Designing a minibinder for the RHS and YD repeat-containing protein of Desulfonema magnum

Target sequence: MRMRQRLTLCVTRRSLVTSKSFVHDPNGNVTERADFNNDNIVYEYDENNRLLKKTYPDDSEVSFTYTPTGQRETVTDVRGTTAYVYDLRDRLKEVTNPDNTKISYT

Starting binder: SITMPAPDFLRIAERVNILAVPQQEGYVRREVERIARRTGQRVDFTPQQYRMIAKMMDAVDLSEIEPGDRLTIRIDQ

Predicted complex (target, then binder):
């Protein structure tokens, strides 16, 4: 049985250093995040280790869906849904923002 | 550990966010090694640790990172 490991992301901004601590399960998935304010985010994954949902301390959520090839298809939060479209080679082709504005790639 | 400027971190993380999970580890490894060579940093992360870094990049709120930030990734314990 593999022990849980921690990862620290230190952010240096001008003269200030802050950090975020991530706890990972044996598959490498992030199960917890703690930042400077001791706020915990809860993470949920599918059987293929793809992130399905983040739940913030205020109970707001960000959720994710995936294409059949495993790429991120949508991200949904309080602002609405961002959708991603890929070409036949799995290259990002278009992003549709929650307000229906689009970014196109060629 | 490795330290990089925010533009490098964001570029890598944004790609990780859309890559299928099996592709994430290899991509992160290649990009981290490229930065390490460019900057003279030594990295000795294992494959599992690269998976952890990729998962962290998929989990972190990228909007919290500013262009002038420097990011240090450290595996503890």

All structures and binding effects here are computed estimates that experiments would need to confirm.

Design 1. Is glutamate in place of the binder's Gln48, with leucine in place of Glu66, an upgrade? Result: Yes, a predicted upgrade on the start, and both mutations are kept. In helix 3, Glu48 hydrogen-bonds to target Gln5, whereas glutamine reached the backbone of target Pro26. Loop residue 66 still rests against target Arg13 but gives up its salt bridge, which therefore seems dispensable. Neither mutation can be credited alone.

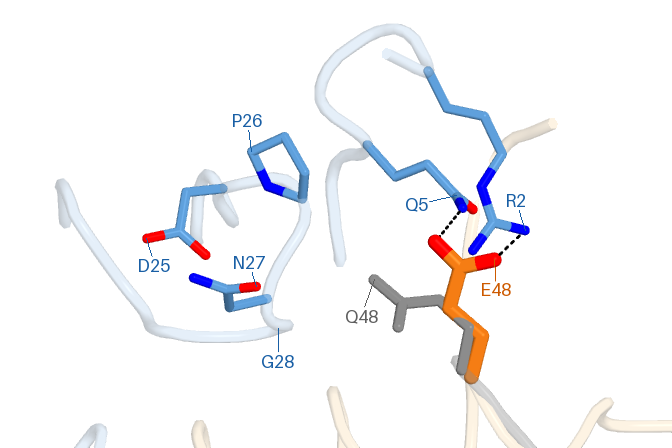
Glutamate in place of Gln48 near target Gln5 and Pro26, with the old side chain gray, the new one orange and target residues blue. Throughout, dashed lines are the polar contacts of just the one model drawn; the text goes by what most predictions agree on, which may be fewer bonds.

Design 2. Could you say whether lysine in place of Phe9, with methionine in place of Ala20, favours binding? Result: No, it is predicted to be very unfavourable, and the best design so far stays. Phe9 in helix 1 lay against target Leu9, and loop residue Ala20 against target Gly70. The variant has no reliable placement on the target, so burying a charge and crowding a tight spot are only possible explanations.

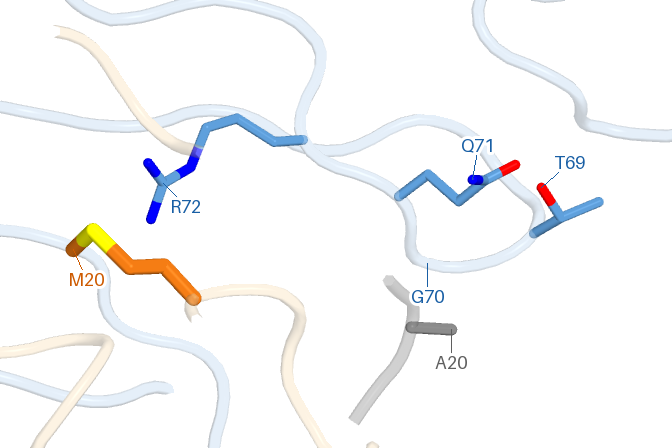
Methionine in place of Ala20, overlaid on the earlier pose near target Thr69, Gly70, Gln71 and Arg72.

Design 3. With lysine in place of Leu71 and proline in place of Ile73, does the binder retain less affinity? Result: Yes, far less is predicted, and both mutations are dropped. In strand 3, Leu71 covered target Leu9 and Val11, and Ile73 met target Leu7. The new binding geometry is uncertain. Lysine suits a nonpolar surface poorly and proline tends to disrupt strands, so either could be responsible.

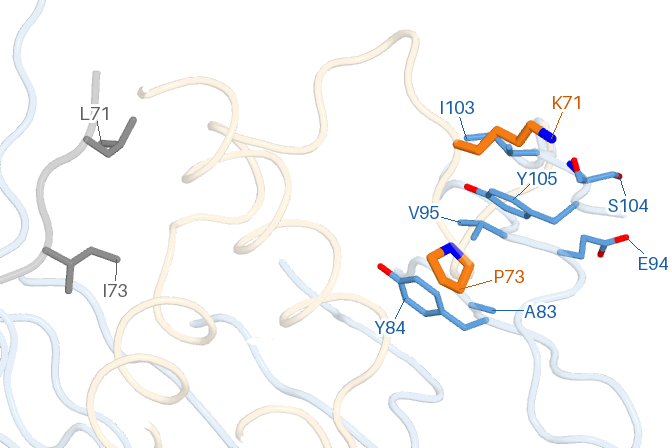
Lysine in place of Leu71 and proline in place of Ile73, overlaid on the earlier pose, with target residues including Tyr84, Val95 and Ile103.

Design 4. Is tyrosine in place of Gln24, with phenylalanine in place of Arg74, an upgrade? Result: Yes, a predicted upgrade, and both mutations carry forward. In strand 3, residue 74 keeps its backbone pairing with target Thr8, while its side chain shifts from Thr8 to target Cys10, a plausible partner for an aromatic ring. Residue 24, in helix 2, has no lasting target contact before or after, but may contribute indirectly.

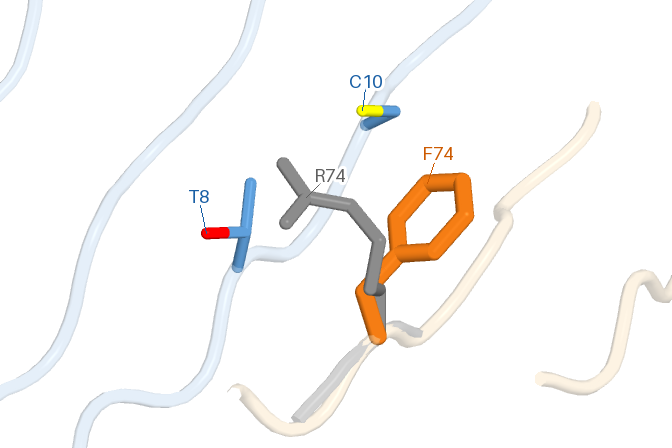
Phenylalanine in place of Arg74 beside target Thr8 and Cys10.

Design 5. Is valine in place of Ala20 a favourable change? Result: No, it is computed to be strongly unfavourable, so alanine stays. Valine still touches target Gly70, but the binder's Asn17 no longer lies against target Arg72. A branched side chain probably needs more room than this loop position offers.

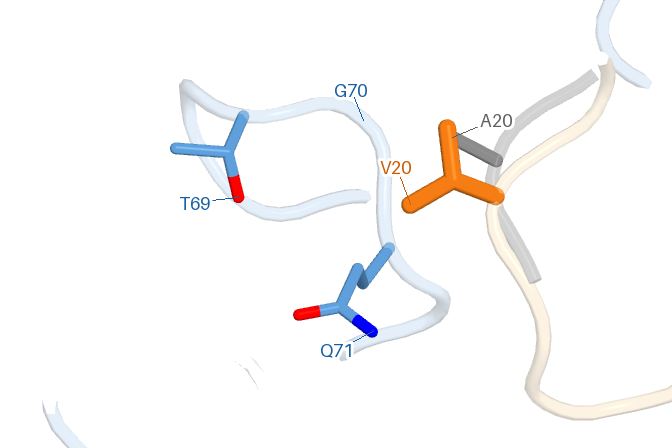
Valine in place of Ala20 near target Thr69, Gly70 and Gln71.

Design 6. Does alanine in place of Met56 leave less affinity than the best design so far? Result: Yes, much less by prediction, so methionine remains. From helix 3, methionine spans target Leu7, Leu9 and Phe22. Alanine no longer reaches Leu9, and likely leaves this hydrophobic patch underfilled.

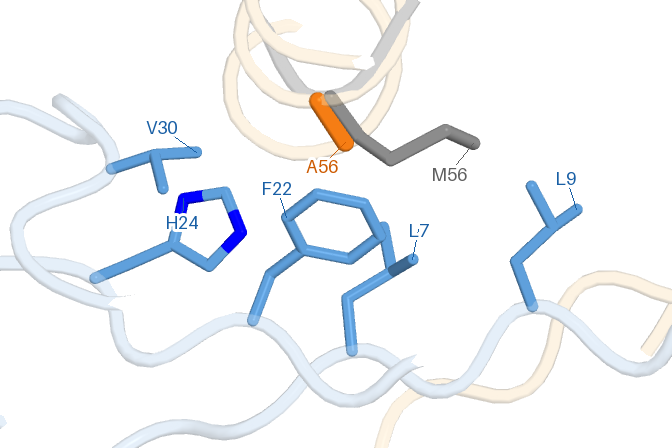
Alanine in place of Met56 facing target Leu7, Leu9 and Phe22.

Design 7. Is glutamate in place of Asn17, with aspartate in place of Leu66, an upgrade? Result: No, a large predicted downgrade, and neither is kept. Residue 17 in helix 1 trades its backbone hydrogen bond with target Arg72 for a salt bridge, and Asp66 adds a salt bridge to target Arg13. Charged groups are costly to strip of water, which may offset such pairings, but the contacts do not reveal which mutation hurts.

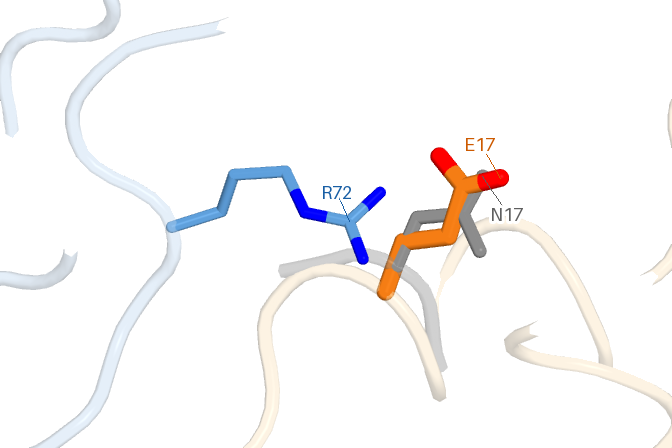
Glutamate in place of Asn17 beside target Arg72.

Design 8. Would alanine in place of Leu71, with arginine in place of Phe74, favour binding? Result: No, the prediction is highly unfavourable, and both are discarded. Leucine covered target Leu9 and Val11, whereas alanine only grazes Leu9 and Cys10. Arg74 turns from target Cys10 back to Thr8, and the binder's Met56 loses target Leu9. Thinner hydrophobic coverage is a likely cause, though the mutations are not separated.

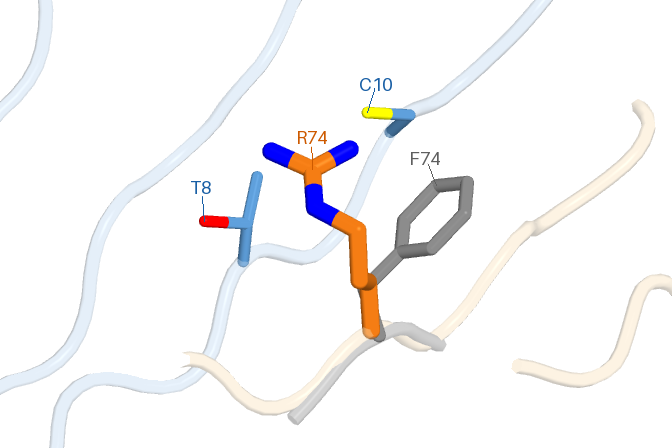
Arginine in place of Phe74 beside target Thr8 and Cys10.

Design 9. Does methionine in place of Phe9, with isoleucine in place of Thr72, leave less affinity? Result: Yes, far less is expected, so the best design so far stands. Met9 still meets target Leu9. In strand 3, Ile72 keeps the backbone pairing with target Cys10 and adds side-chain contact. Despite some gains elsewhere, the binder's Asn17 loses its backbone hydrogen bond to target Arg72, and its Val60 leaves target Phe22, suggesting a wider shift in fit.

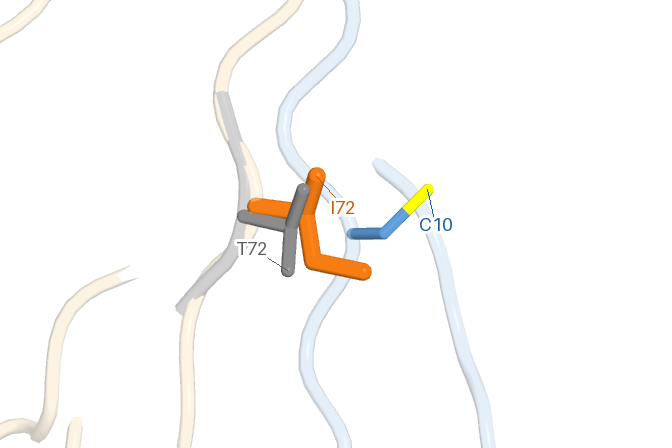
Isoleucine in place of Thr72 beside target Cys10.

Design 10. Is glutamine in place of Ile18 an upgrade? Result: No, a steep computed downgrade, so isoleucine stays. From helix 1, isoleucine nestles against target Tyr84, Tyr86 and Leu92. Glutamine keeps the backbone hydrogen bond to target Gln71 but loses Tyr84, and the binder's Asn17 loses its hydrogen bond to target Arg72. A polar amide probably suits this largely nonpolar cluster poorly.

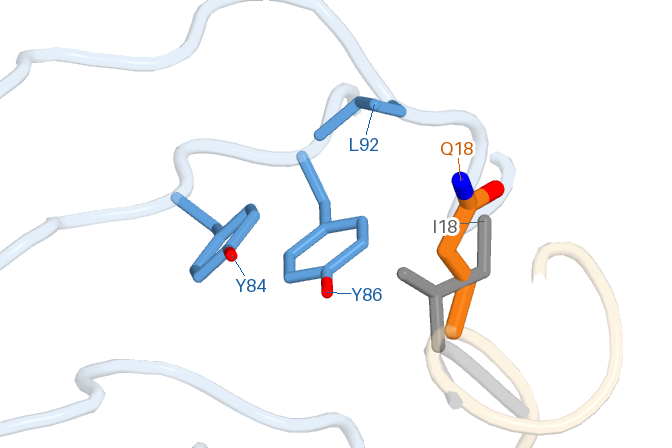
Glutamine in place of Ile18 among target Tyr84, Tyr86 and Leu92.

Design 11. Can leucine in place of Arg70 be called favourable for binding? Result: No, it is predicted to be unfavourable, and arginine is retained. Both residues pair the backbone of strand 3 with target Thr12, so the contacts do not explain the decline.

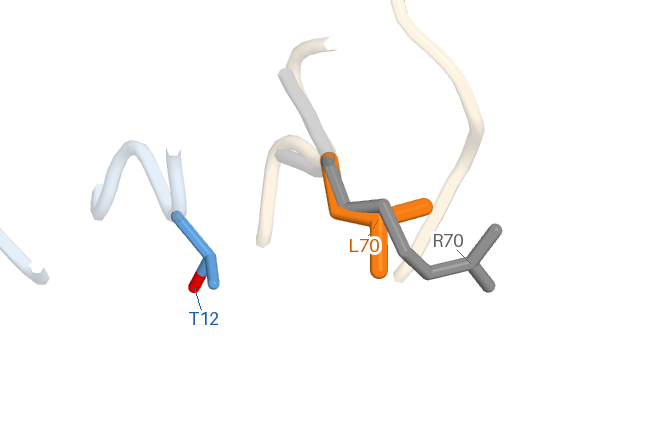
Leucine in place of Arg70 beside target Thr12.

Design 12. With leucine in place of Val60, does the binder retain less affinity? Result: No, it is predicted to hold more, and this becomes the best design so far. At this loop position, valine rested on target Phe22, while leucine only brushes target Leu9, Lys20, Phe22, Arg33 and Lys54. The binder's Glu64 also settles against target Lys20. The larger side chain may fill the space better, though such light contacts explain little.

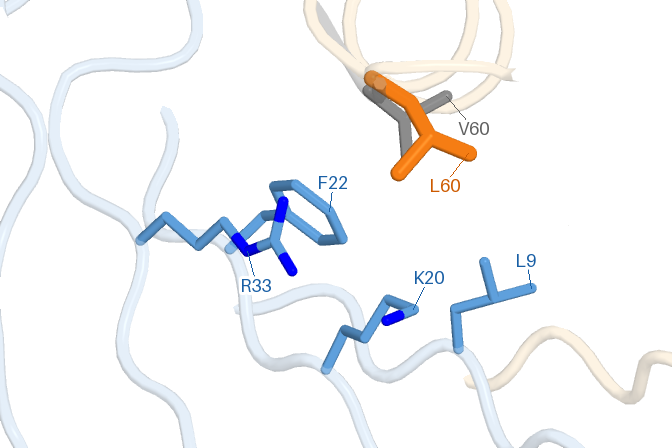
Leucine in place of Val60 near target Leu9, Lys20, Phe22 and Arg33.

Design 13. Is lysine in place of Asp69 an upgrade? Result: No, a major predicted downgrade, so aspartate remains. Lysine in this loop touches target Val11 and Arg13 but forfeits the salt bridge to Arg13. The binder's Glu64 and Leu66 also lose their hold on that arginine, and its Met56 leaves target Leu9. The negative charge appears to anchor the loop.

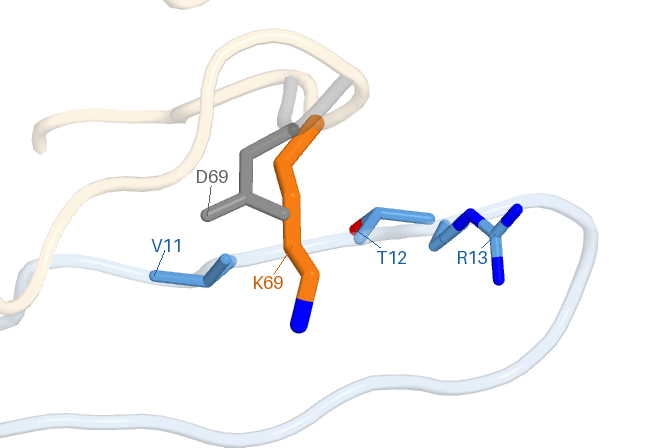
Lysine in place of Asp69 near target Val11, Thr12 and Arg13.

Design 14. Is glycine in place of Ala59 favourable for binding? Result: No, it is modelled as very unfavourable, and alanine stays. This helix 3 residue keeps its backbone hydrogen bond to target Lys54 but loses contact with target Val30. Removing the methyl group may both leave a gap and loosen the helix.

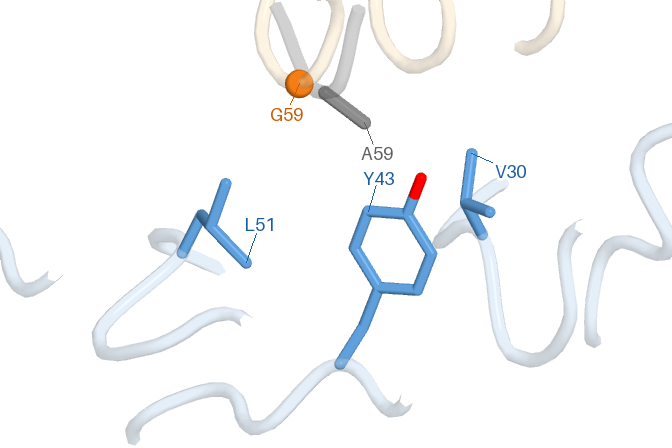
Glycine in place of Ala59 near target Val30, Tyr43 and Leu51.

Design 15. Does serine in place of Met56, with leucine in place of Phe74, leave less affinity? Result: Yes, much less in the prediction, and neither carries forward. Serine gains a hydrogen bond to target His24 but loses target Leu9, as alanine did. Leu74 preserves the contacts with target Thr8 and Cys10, while the binder's Asn17 and Ile18 lose some of theirs. Design 6 makes shortening residue 56 the likelier cause, without clearing Leu74.

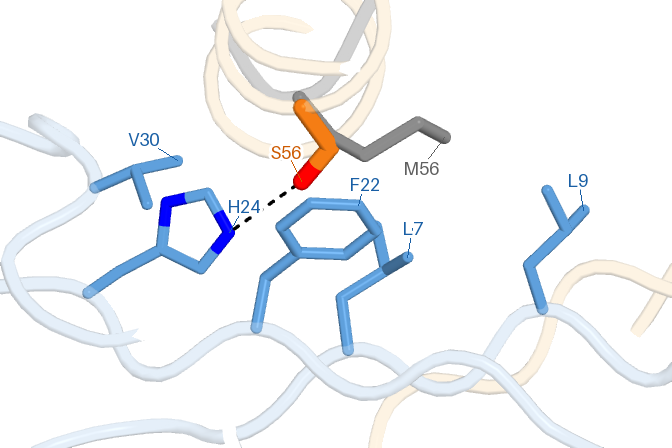
Serine in place of Met56 near target Leu7, Leu9, Phe22 and His24.

Design 16. Is phenylalanine in place of Leu60 an upgrade? Result: No, more of a predicted sidegrade, so leucine is kept. The ring sits firmly against target Leu9, Lys20 and Phe22, which leucine only skimmed, but the binder's Glu64 no longer leans on Lys20. These effects may cancel.

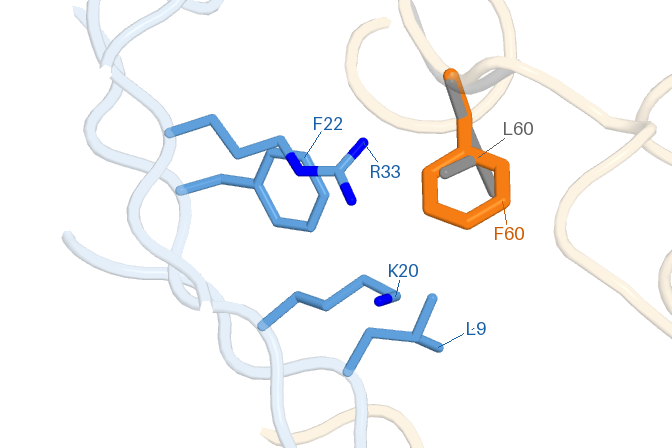
Phenylalanine in place of Leu60 near target Leu9, Lys20, Phe22 and Arg33.

Design 17. Would glutamine in place of Asp69, with phenylalanine in place of Thr72, be favourable? Result: No, it is predicted to be strongly unfavourable, and both are dropped. Like lysine, Gln69 loses the salt bridge to target Arg13, and the binder's Glu64 and Leu66 again let go of that arginine. Glu64 also approaches the like-charged target Asp35. Phe72 gains side-chain contact with target Cys10 as the binder's Phe74 loses it, so both mutations may contribute.

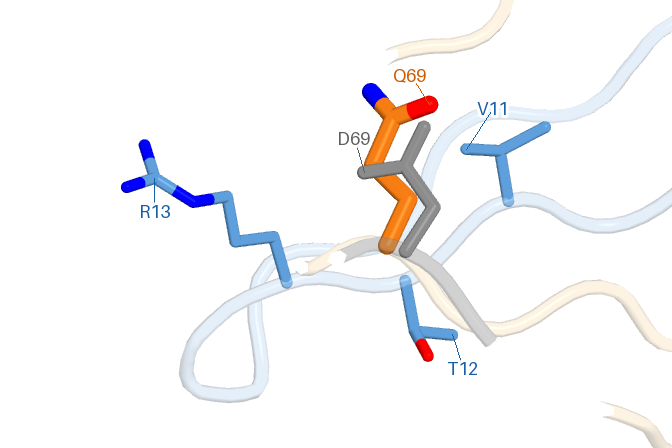
Glutamine in place of Asp69 near target Val11, Thr12 and Arg13.

The best overall is design 12, carrying Tyr24, Glu48, Leu60, Leu66 and Phe74. It is predicted to bind far better than the start, with a confidently modelled interface.

Final binder: SITMPAPDFLRIAERVNILAVPQYEGYVRREVERIARRTGQRVDFTPEQYRMIAKMMDALDLSEILPGDRLTIFIDQ

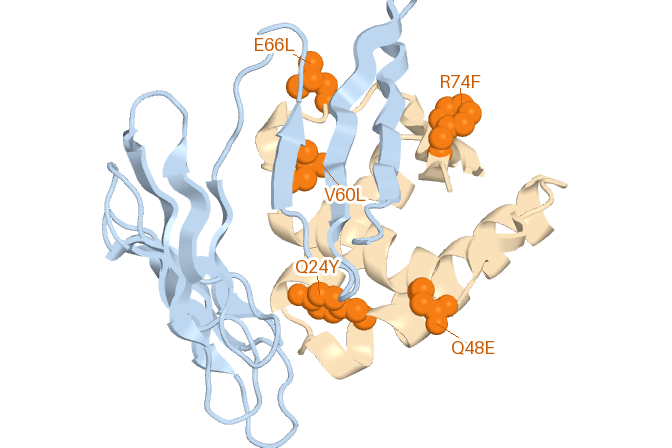
The final complex, with the target pale blue, the binder pale orange and side chains that differ from the start as orange spheres.

What does this target want? The predictions favour a binder strand whose residues 70, 72, 74 and 76 pair with the backbone of target Thr12, Cys10, Thr8 and Arg6. They also favour hydrophobic cover over target Leu7, Leu9, Val11 and Phe22, supplied by the binder's Phe9, Met52, Met56, Leu71, Ile73 and Ile75. Single mutations support a long nonpolar side chain at binder position 56, a nonpolar one at 18 for the target's tyrosines, alanine at 20 and 59, arginine over leucine at 70, and leucine or phenylalanine at 60.

Among charges, the predictions favour binder Asp69 facing target Arg13. The binder's Asp58 and Glu64 also form salt bridges, but are never varied. Tyr24 with Phe74, and Glu48 with Leu66, are supported only as pairs.

The predictions argue against enlarging binder residue 20, shrinking 56 or 59, making 18 polar or removing the negative charge at 69. Changes at 9, 17, 71, 72 and 73 also fare badly, though only in combinations. An extra salt bridge or closer packing does not by itself ensure better predicted binding.